Scientist: The target is a helix-turn-helix domain-containing protein from the Rhizobium/Agrobacterium group: MGSGPLSLKTVHTPIGDIGMPNNTETPDTQIDLIWGAEEIAKVIGRSARVTFHLLTTGALPARKVGGRWVIERSKLIAFFTGSAS

The starting design is a 91-residue minibinder: HLSPEELKKRINMKEIDKIIDEIMRYITRKFKEKMAKMSSGEARMRMRRKMAFFIIAVMNEIRRIIEEAPSLEEAIELIEKLREEVVEELQ

Modelled complex:
């Protein structure tokens, strides 16, 4: 993944007793949903207005759940980095 | 007290928003027409990516026009010209 410093540093949180294996540097078993156009905008580094248009035009592969836009973080990052085909 | 200048600014910004919506509707229609003709999921995903970057580029240009134009009236003229360029690019 060559997506730079916006990676999930928070997955390196202190290893609590959540029952997950102690492999916090590679959280490949975690589903991480981003909820809301504002949070999506922060991840892709674009303005809220640009992100709103990307969502409402259908260019981004997000879905609307309960009136809020949602997308998996990995899917969003892969979309812009060209990893998803 | 809304000054005449502030009222004019409000009207001009509403016109800009309208033009942006027209541009986005046109982009959406043209890209969805292209994707509807594609039989491969990979081809459609490439087209979605092109659509996303095209929208980003257009919105960046609009932001620059608003920030740099000598007046909002001139910004409107430049954004209308941009709309024409978008139509040419996508036809």

How does it sit?

Colleague: All the structures and binding effects here are computed predictions, not experimental results. The binder leans mainly on helix 2. Its M45, R48, R49, A52 and F53 gather around target F79 and F80, while its M51, I55, I56 and M59 cover a patch including target V50, H53, L54 and T57. From helix 1, M24 meets target H53, and D17 forms a salt bridge with the target's own R49.

Scientist: What does R48G+R49Q do to the binder?

Colleague: Predicted binding is much weaker, and no reliable pose emerges. Binder R48 normally hydrogen-bonds to the backbone of target G58 and L60, and binder R49 to that of target F79. Glycine removes a side chain and can loosen a helix, but the two effects can't be separated.

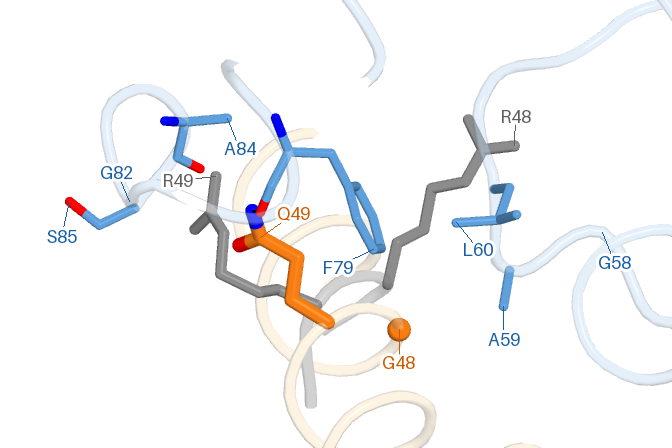
R48G+R49Q near target G58, L60 and F79, with old side chains gray, new ones orange and target residues blue. In every panel, a dashed line is a polar contact in that particular model; some don't hold up in repeat predictions, and the text doesn't count them.

Scientist: And R49W+I56W?

Colleague: That variant is predicted to bind far worse, with its placement uncertain. The original side chains lie against target F79 and target R46 and L54, respectively. Tryptophan may be too bulky at either spot.

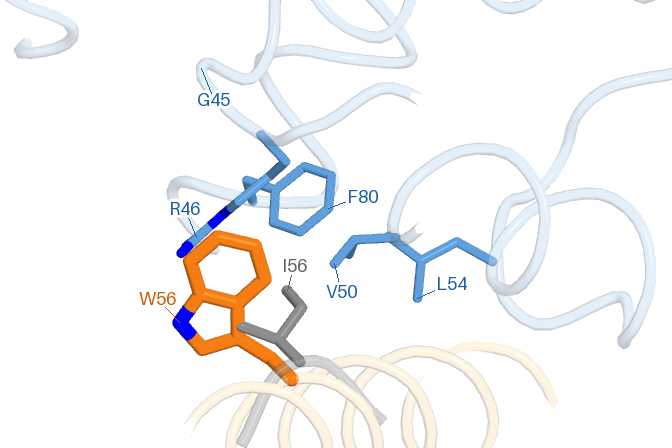
I56W, overlaid on the earlier pose, with target R46, V50, L54 and F80.

Scientist: What about A57S, in helix 2?

Colleague: It is predicted to bind better and becomes the current lead. Neither alanine nor serine keeps contact with the target here. Binder M24 now reaches target T57, so the benefit may be indirect.

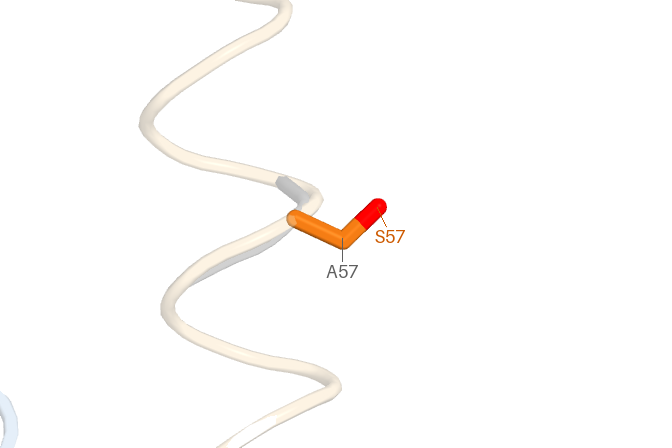
A57S, with no target residue close enough to draw.

Scientist: Suppose we add D17N+N60E+E88K.

Colleague: Predicted binding is stronger, and all three carry forward into the current lead. Binder position 17 trades its salt bridge with target R49 for a hydrogen bond. Binder N60 only grazes target R46, and neither E60 nor K88 makes a lasting contact, so the contacts don't explain the gain.

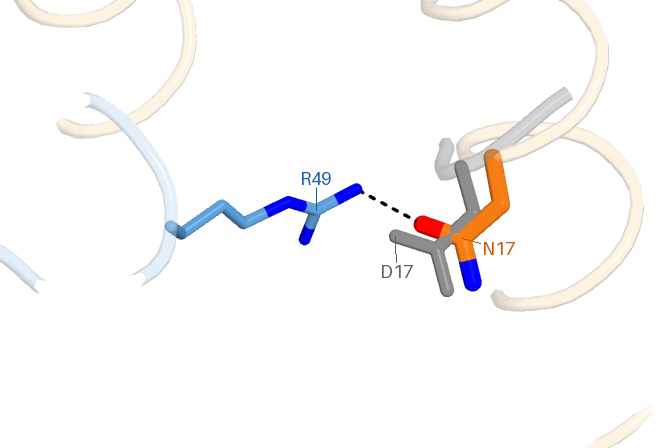
D17N beside target R49.

Scientist: How does A52V fare?

Colleague: It is predicted to bind much worse. Alanine rests against target F79, while valine also reaches target L54, A59 and F80. Binder M24 loses target T57 as binder T28 picks it up. More contact needn't mean a better fit: a branched, wholly nonpolar group may sit awkwardly beside the target's loop.

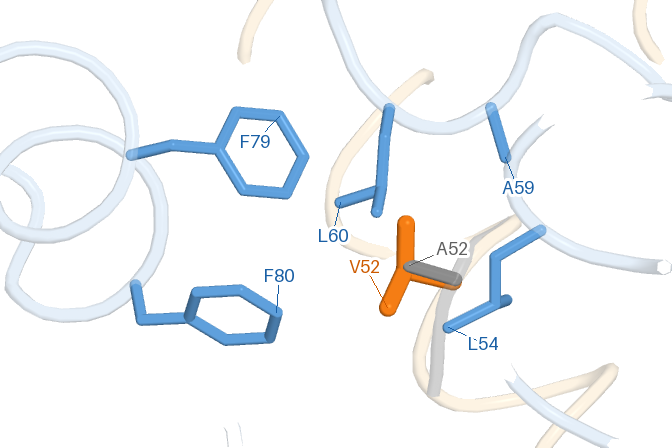
A52V among target L54, A59, F79 and F80.

Scientist: And I20A, in helix 1?

Colleague: Predicted binding is far weaker. The isoleucine only brushes target R49 and H53, yet with alanine the binder repositions. Its N17, D21 and M24 gather against target R49, while its R48 slips off target P61 and F79. I20 may help brace the binding arrangement.

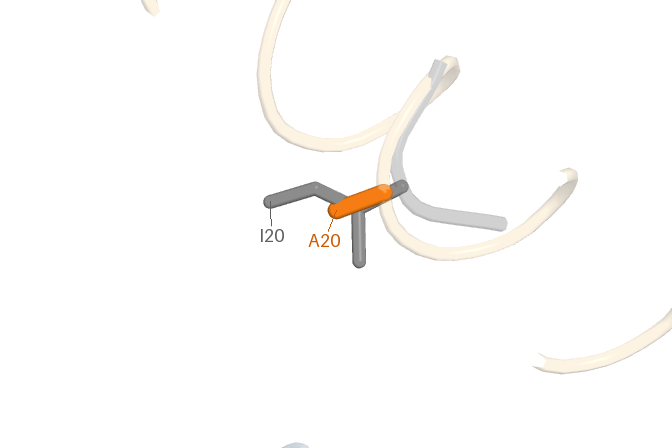
I20A, with the old binder overlaid on the new pose and no target residue near enough to draw.

Scientist: What happens on reverting with N17D?

Colleague: Predicted binding is essentially unchanged, so the current lead keeps N17. The hydrogen bond to target R49 becomes a salt bridge again, and either seems adequate. That suggests the earlier gain owes more to N60E or E88K.

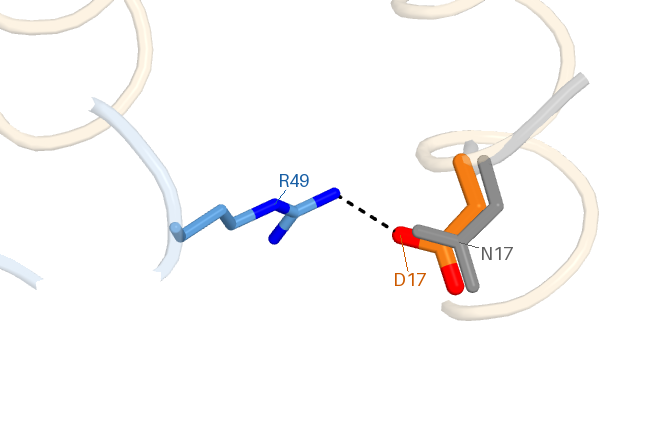
N17D next to target R49.

Scientist: What about M24I+R49S?

Colleague: The pair is predicted to bind much worse. Binder I24 keeps target H53 but loses T57, which binder T28 and K32 now engage. Binder S49 keeps target F79 but loses G82. Both replacements have less reach, and either could be responsible.

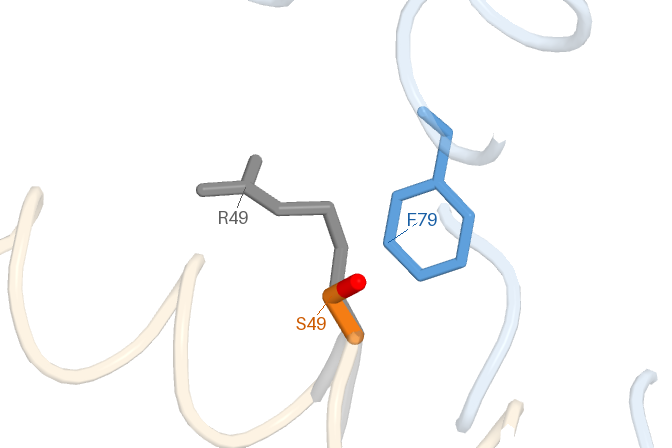
R49S by target F79, with the old binder overlaid on the new pose.

Scientist: And R49Y+I56M?

Colleague: Predicted binding is far weaker, without a dependable pose. Binder R49 normally lies along target F79 and G82, and binder I56 against target R46 and L54. Methionine is also hydrophobic, but its flexible chain may not reproduce isoleucine's compact fit.

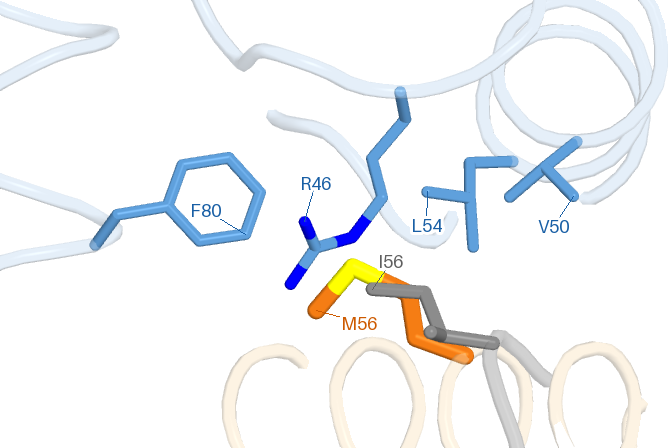
I56M with target R46, V50, L54 and F80.

Scientist: How about N17F+M59F?

Colleague: This variant is predicted to bind much worse, and its position is unresolved. Phenylalanine can't supply binder N17's hydrogen bond to target R49. A rigid ring may also fit poorly where binder M59 adapts to target R49, V50 and H53.

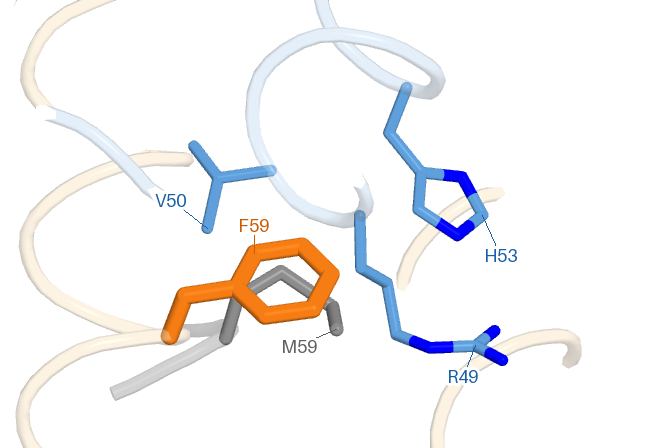
M59F near target R49, V50 and H53.

Scientist: What comes of T28I+K32L+F53V?

Colleague: Much weaker predicted binding, again with no trustworthy placement. Binder T28 and K32 only skim target T57, whereas binder F53 rests against target F80. Losing that aromatic pairing is a plausible cause, though nothing isolates it.

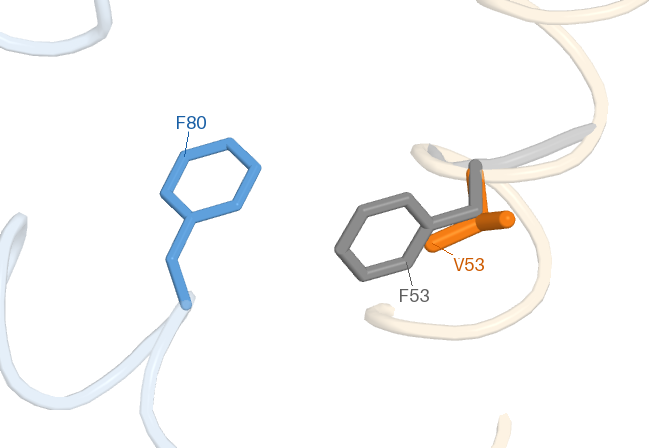
F53V, overlaid on the earlier pose, beside target F80.

Scientist: And A52T?

Colleague: It is predicted to bind about as well as the current lead, which keeps alanine. Threonine retains target F79, adds L54 and F80, and hydrogen-bonds to the backbone of target A59. It is roughly valine's size, so bulk alone can't explain valine's result. The hydroxyl bond may offset a snug fit.

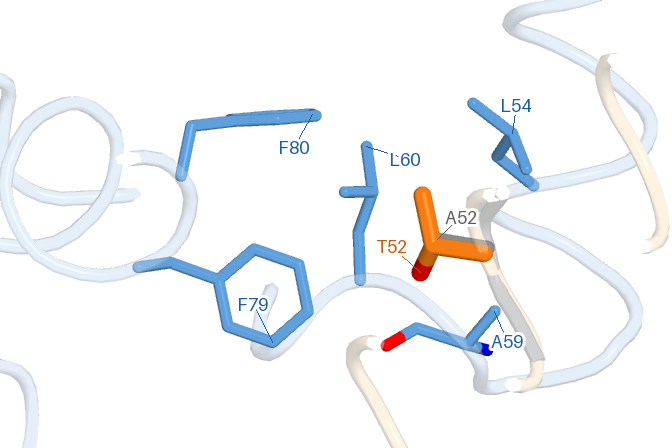
A52T among target L54, A59, F79 and F80.

Scientist: What does R63E+R83A do?

Colleague: Predicted binding is stronger, making this the current lead. Neither binder arginine holds a contact with the target, nor does the new A83. But binder E63 hydrogen-bonds to target S47, and binder E60 now forms a salt bridge with target R46. Less positive charge probably suits this arginine-rich edge, although the credit is the pair's.

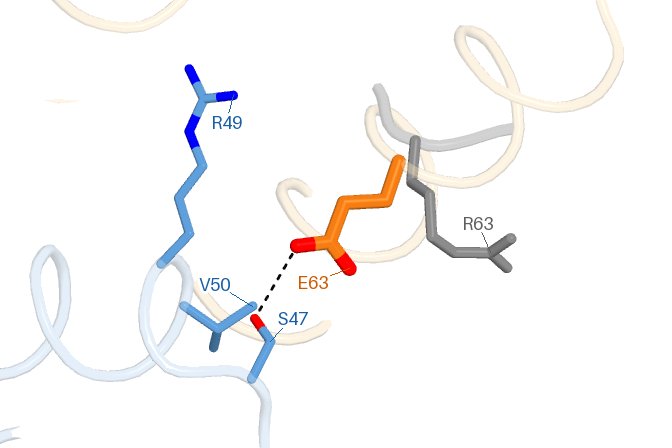
R63E near target S47, R49 and V50.

Scientist: And R49Y+M51T+I55T?

Colleague: Predicted binding stays about level, and the current lead stands. Binder Y49 stays against target F79 without the backbone bond, T51 keeps target A59 but loses T57, and T55 retains isoleucine's partners. Binder R48 loses target L60 and P61, but binder T28 and F31 gain target T57, perhaps compensating. Tyrosine being tolerated here casts suspicion on I56M in the earlier pair.

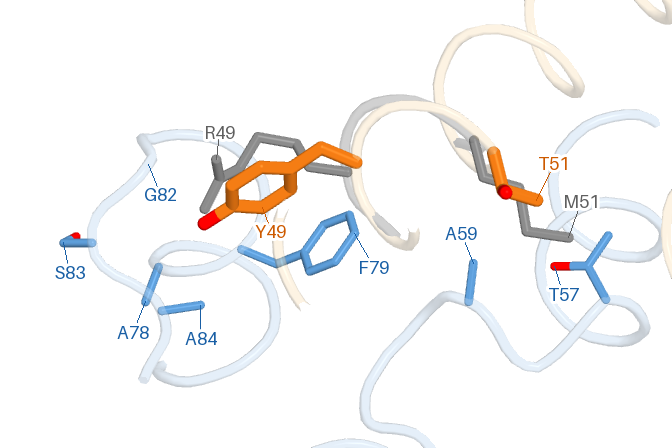
R49Y+M51T with target T57, A59, F79 and G82.

Scientist: What about I56L+M59I+E60R?

Colleague: The variant is predicted to bind far worse, and it sits differently. Binder R60 puts a positive charge next to target R46, replacing a salt bridge with likely repulsion. Binder I59 trades target R49 and H53 for V50. Binder L56 keeps isoleucine's partners and adds target V50 and a hydrogen bond to target R46, but binder M45 loses target F79.

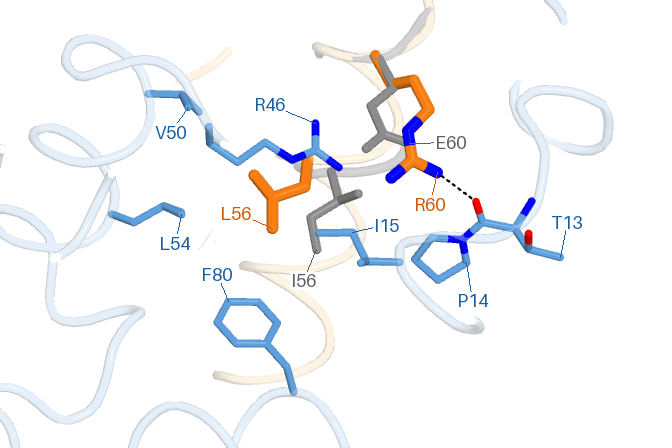
I56L+E60R near target R46, V50 and L54, with the old binder overlaid on the new pose.

Scientist: How does A52Y+I55W fare?

Colleague: Predicted binding is much weaker, and no convincing pose forms. Binder A52 nestles against target F79, and binder I55 against target L54 and T57. Large rings probably overfill this closely fitted center.

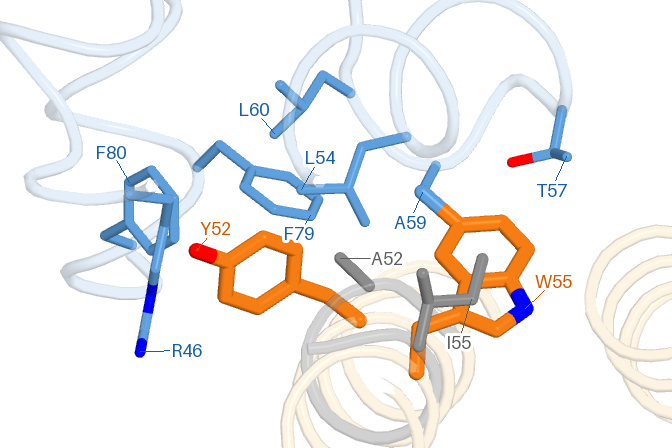
A52Y+I55W with target L54, T57, F79 and F80.

Scientist: And A52V+I56Q+E63D?

Colleague: It is predicted to bind far worse. Valine, already costly alone, again reaches target L54, A59 and F80. Binder Q56 hydrogen-bonds to target R46 but gives up the hydrophobic target L54 and F80. Binder D63 swaps target S47 for a salt bridge with target R49, which loses its bond to binder N17. The new polar contacts don't rescue the combination.

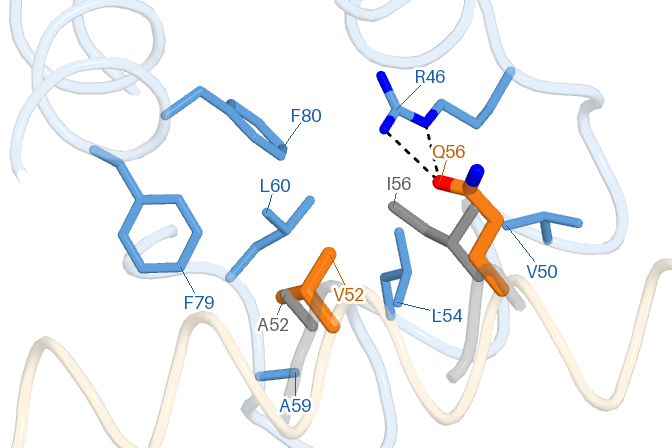
A52V+I56Q among target R46, V50, L54, F79 and F80.

Scientist: What about D21E+R48K?

Colleague: Predicted binding is much the same, so neither is kept. Binder position 21 only grazes target H53 either way. Binder K48 keeps target F79 but loses P61 and the backbone bonds to target G58 and L60. Those bonds seem dispensable here, perhaps because a long, positive side chain remains.

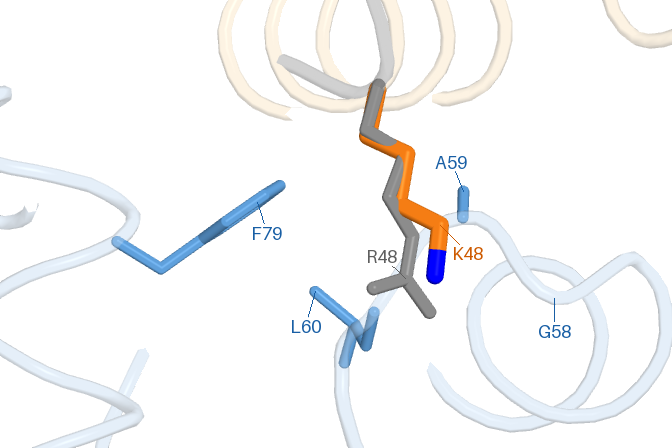
R48K near target G58, L60 and F79, with the old binder overlaid on the new pose.

Scientist: And R49E?

Colleague: It is predicted to bind worse. Glutamate still touches target F79 but loses the backbone bond and target G82. Tyrosine also lacks those contacts, in a variant that holds level, so the negative charge may matter, perhaps repelled by carbonyl oxygens at the end of the target's helix.

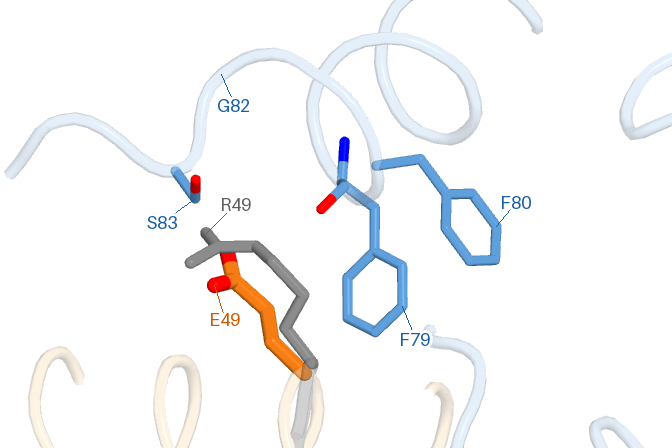
R49E beside target F79, F80, G82 and S83.

Scientist: Which design comes out best overall?

Colleague: The one carrying D17N+A57S+N60E+R63E+R83A+E88K. It is predicted to bind far better than the start, with a confidently modelled interface: HLSPEELKKRINMKEINKIIDEIMRYITRKFKEKMAKMSSGEARMRMRRKMAFFIISVMEEIERIIEEAPSLEEAIELIEKLAEEVVKELQ

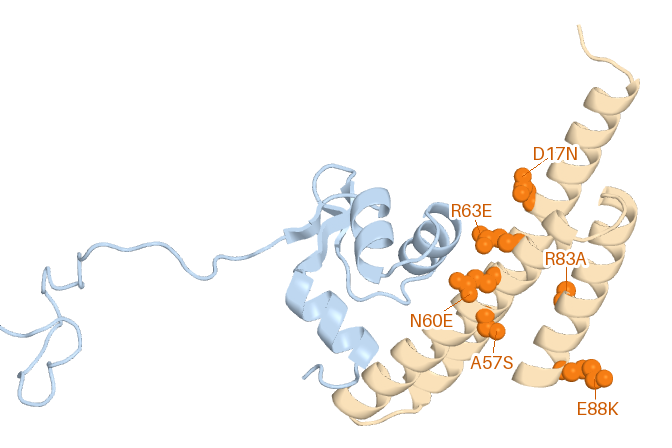
The final complex, with the target pale blue, the binder pale orange and changed side chains as orange spheres.

Scientist: So what does this target want from a binder?

Colleague: The predictions favor a closely fitted, mostly hydrophobic helix over target L54, F79 and F80. On the binder, that means alanine or threonine at 52 and probably F53, I56 and M59, though those three are only ever changed in combination. Binder M45, M51 and I55 complete the patch, with threonine tolerated at 51 and 55 in one variant.

Around that center, they favor a long, positive side chain at binder 48 and arginine at 49, near target F79. Toward target R46 and S47, they favor glutamates at binder 60 and 63. In helix 1, they favor keeping I20 and probably M24, with asparagine or aspartate at 17 facing target R49.

They weigh against valine at binder 52, alanine at 20 and glutamate at 49. Less certainly, they disfavor adding large rings at 52, 55, 56 or 59, or placing positive charge beside target R46.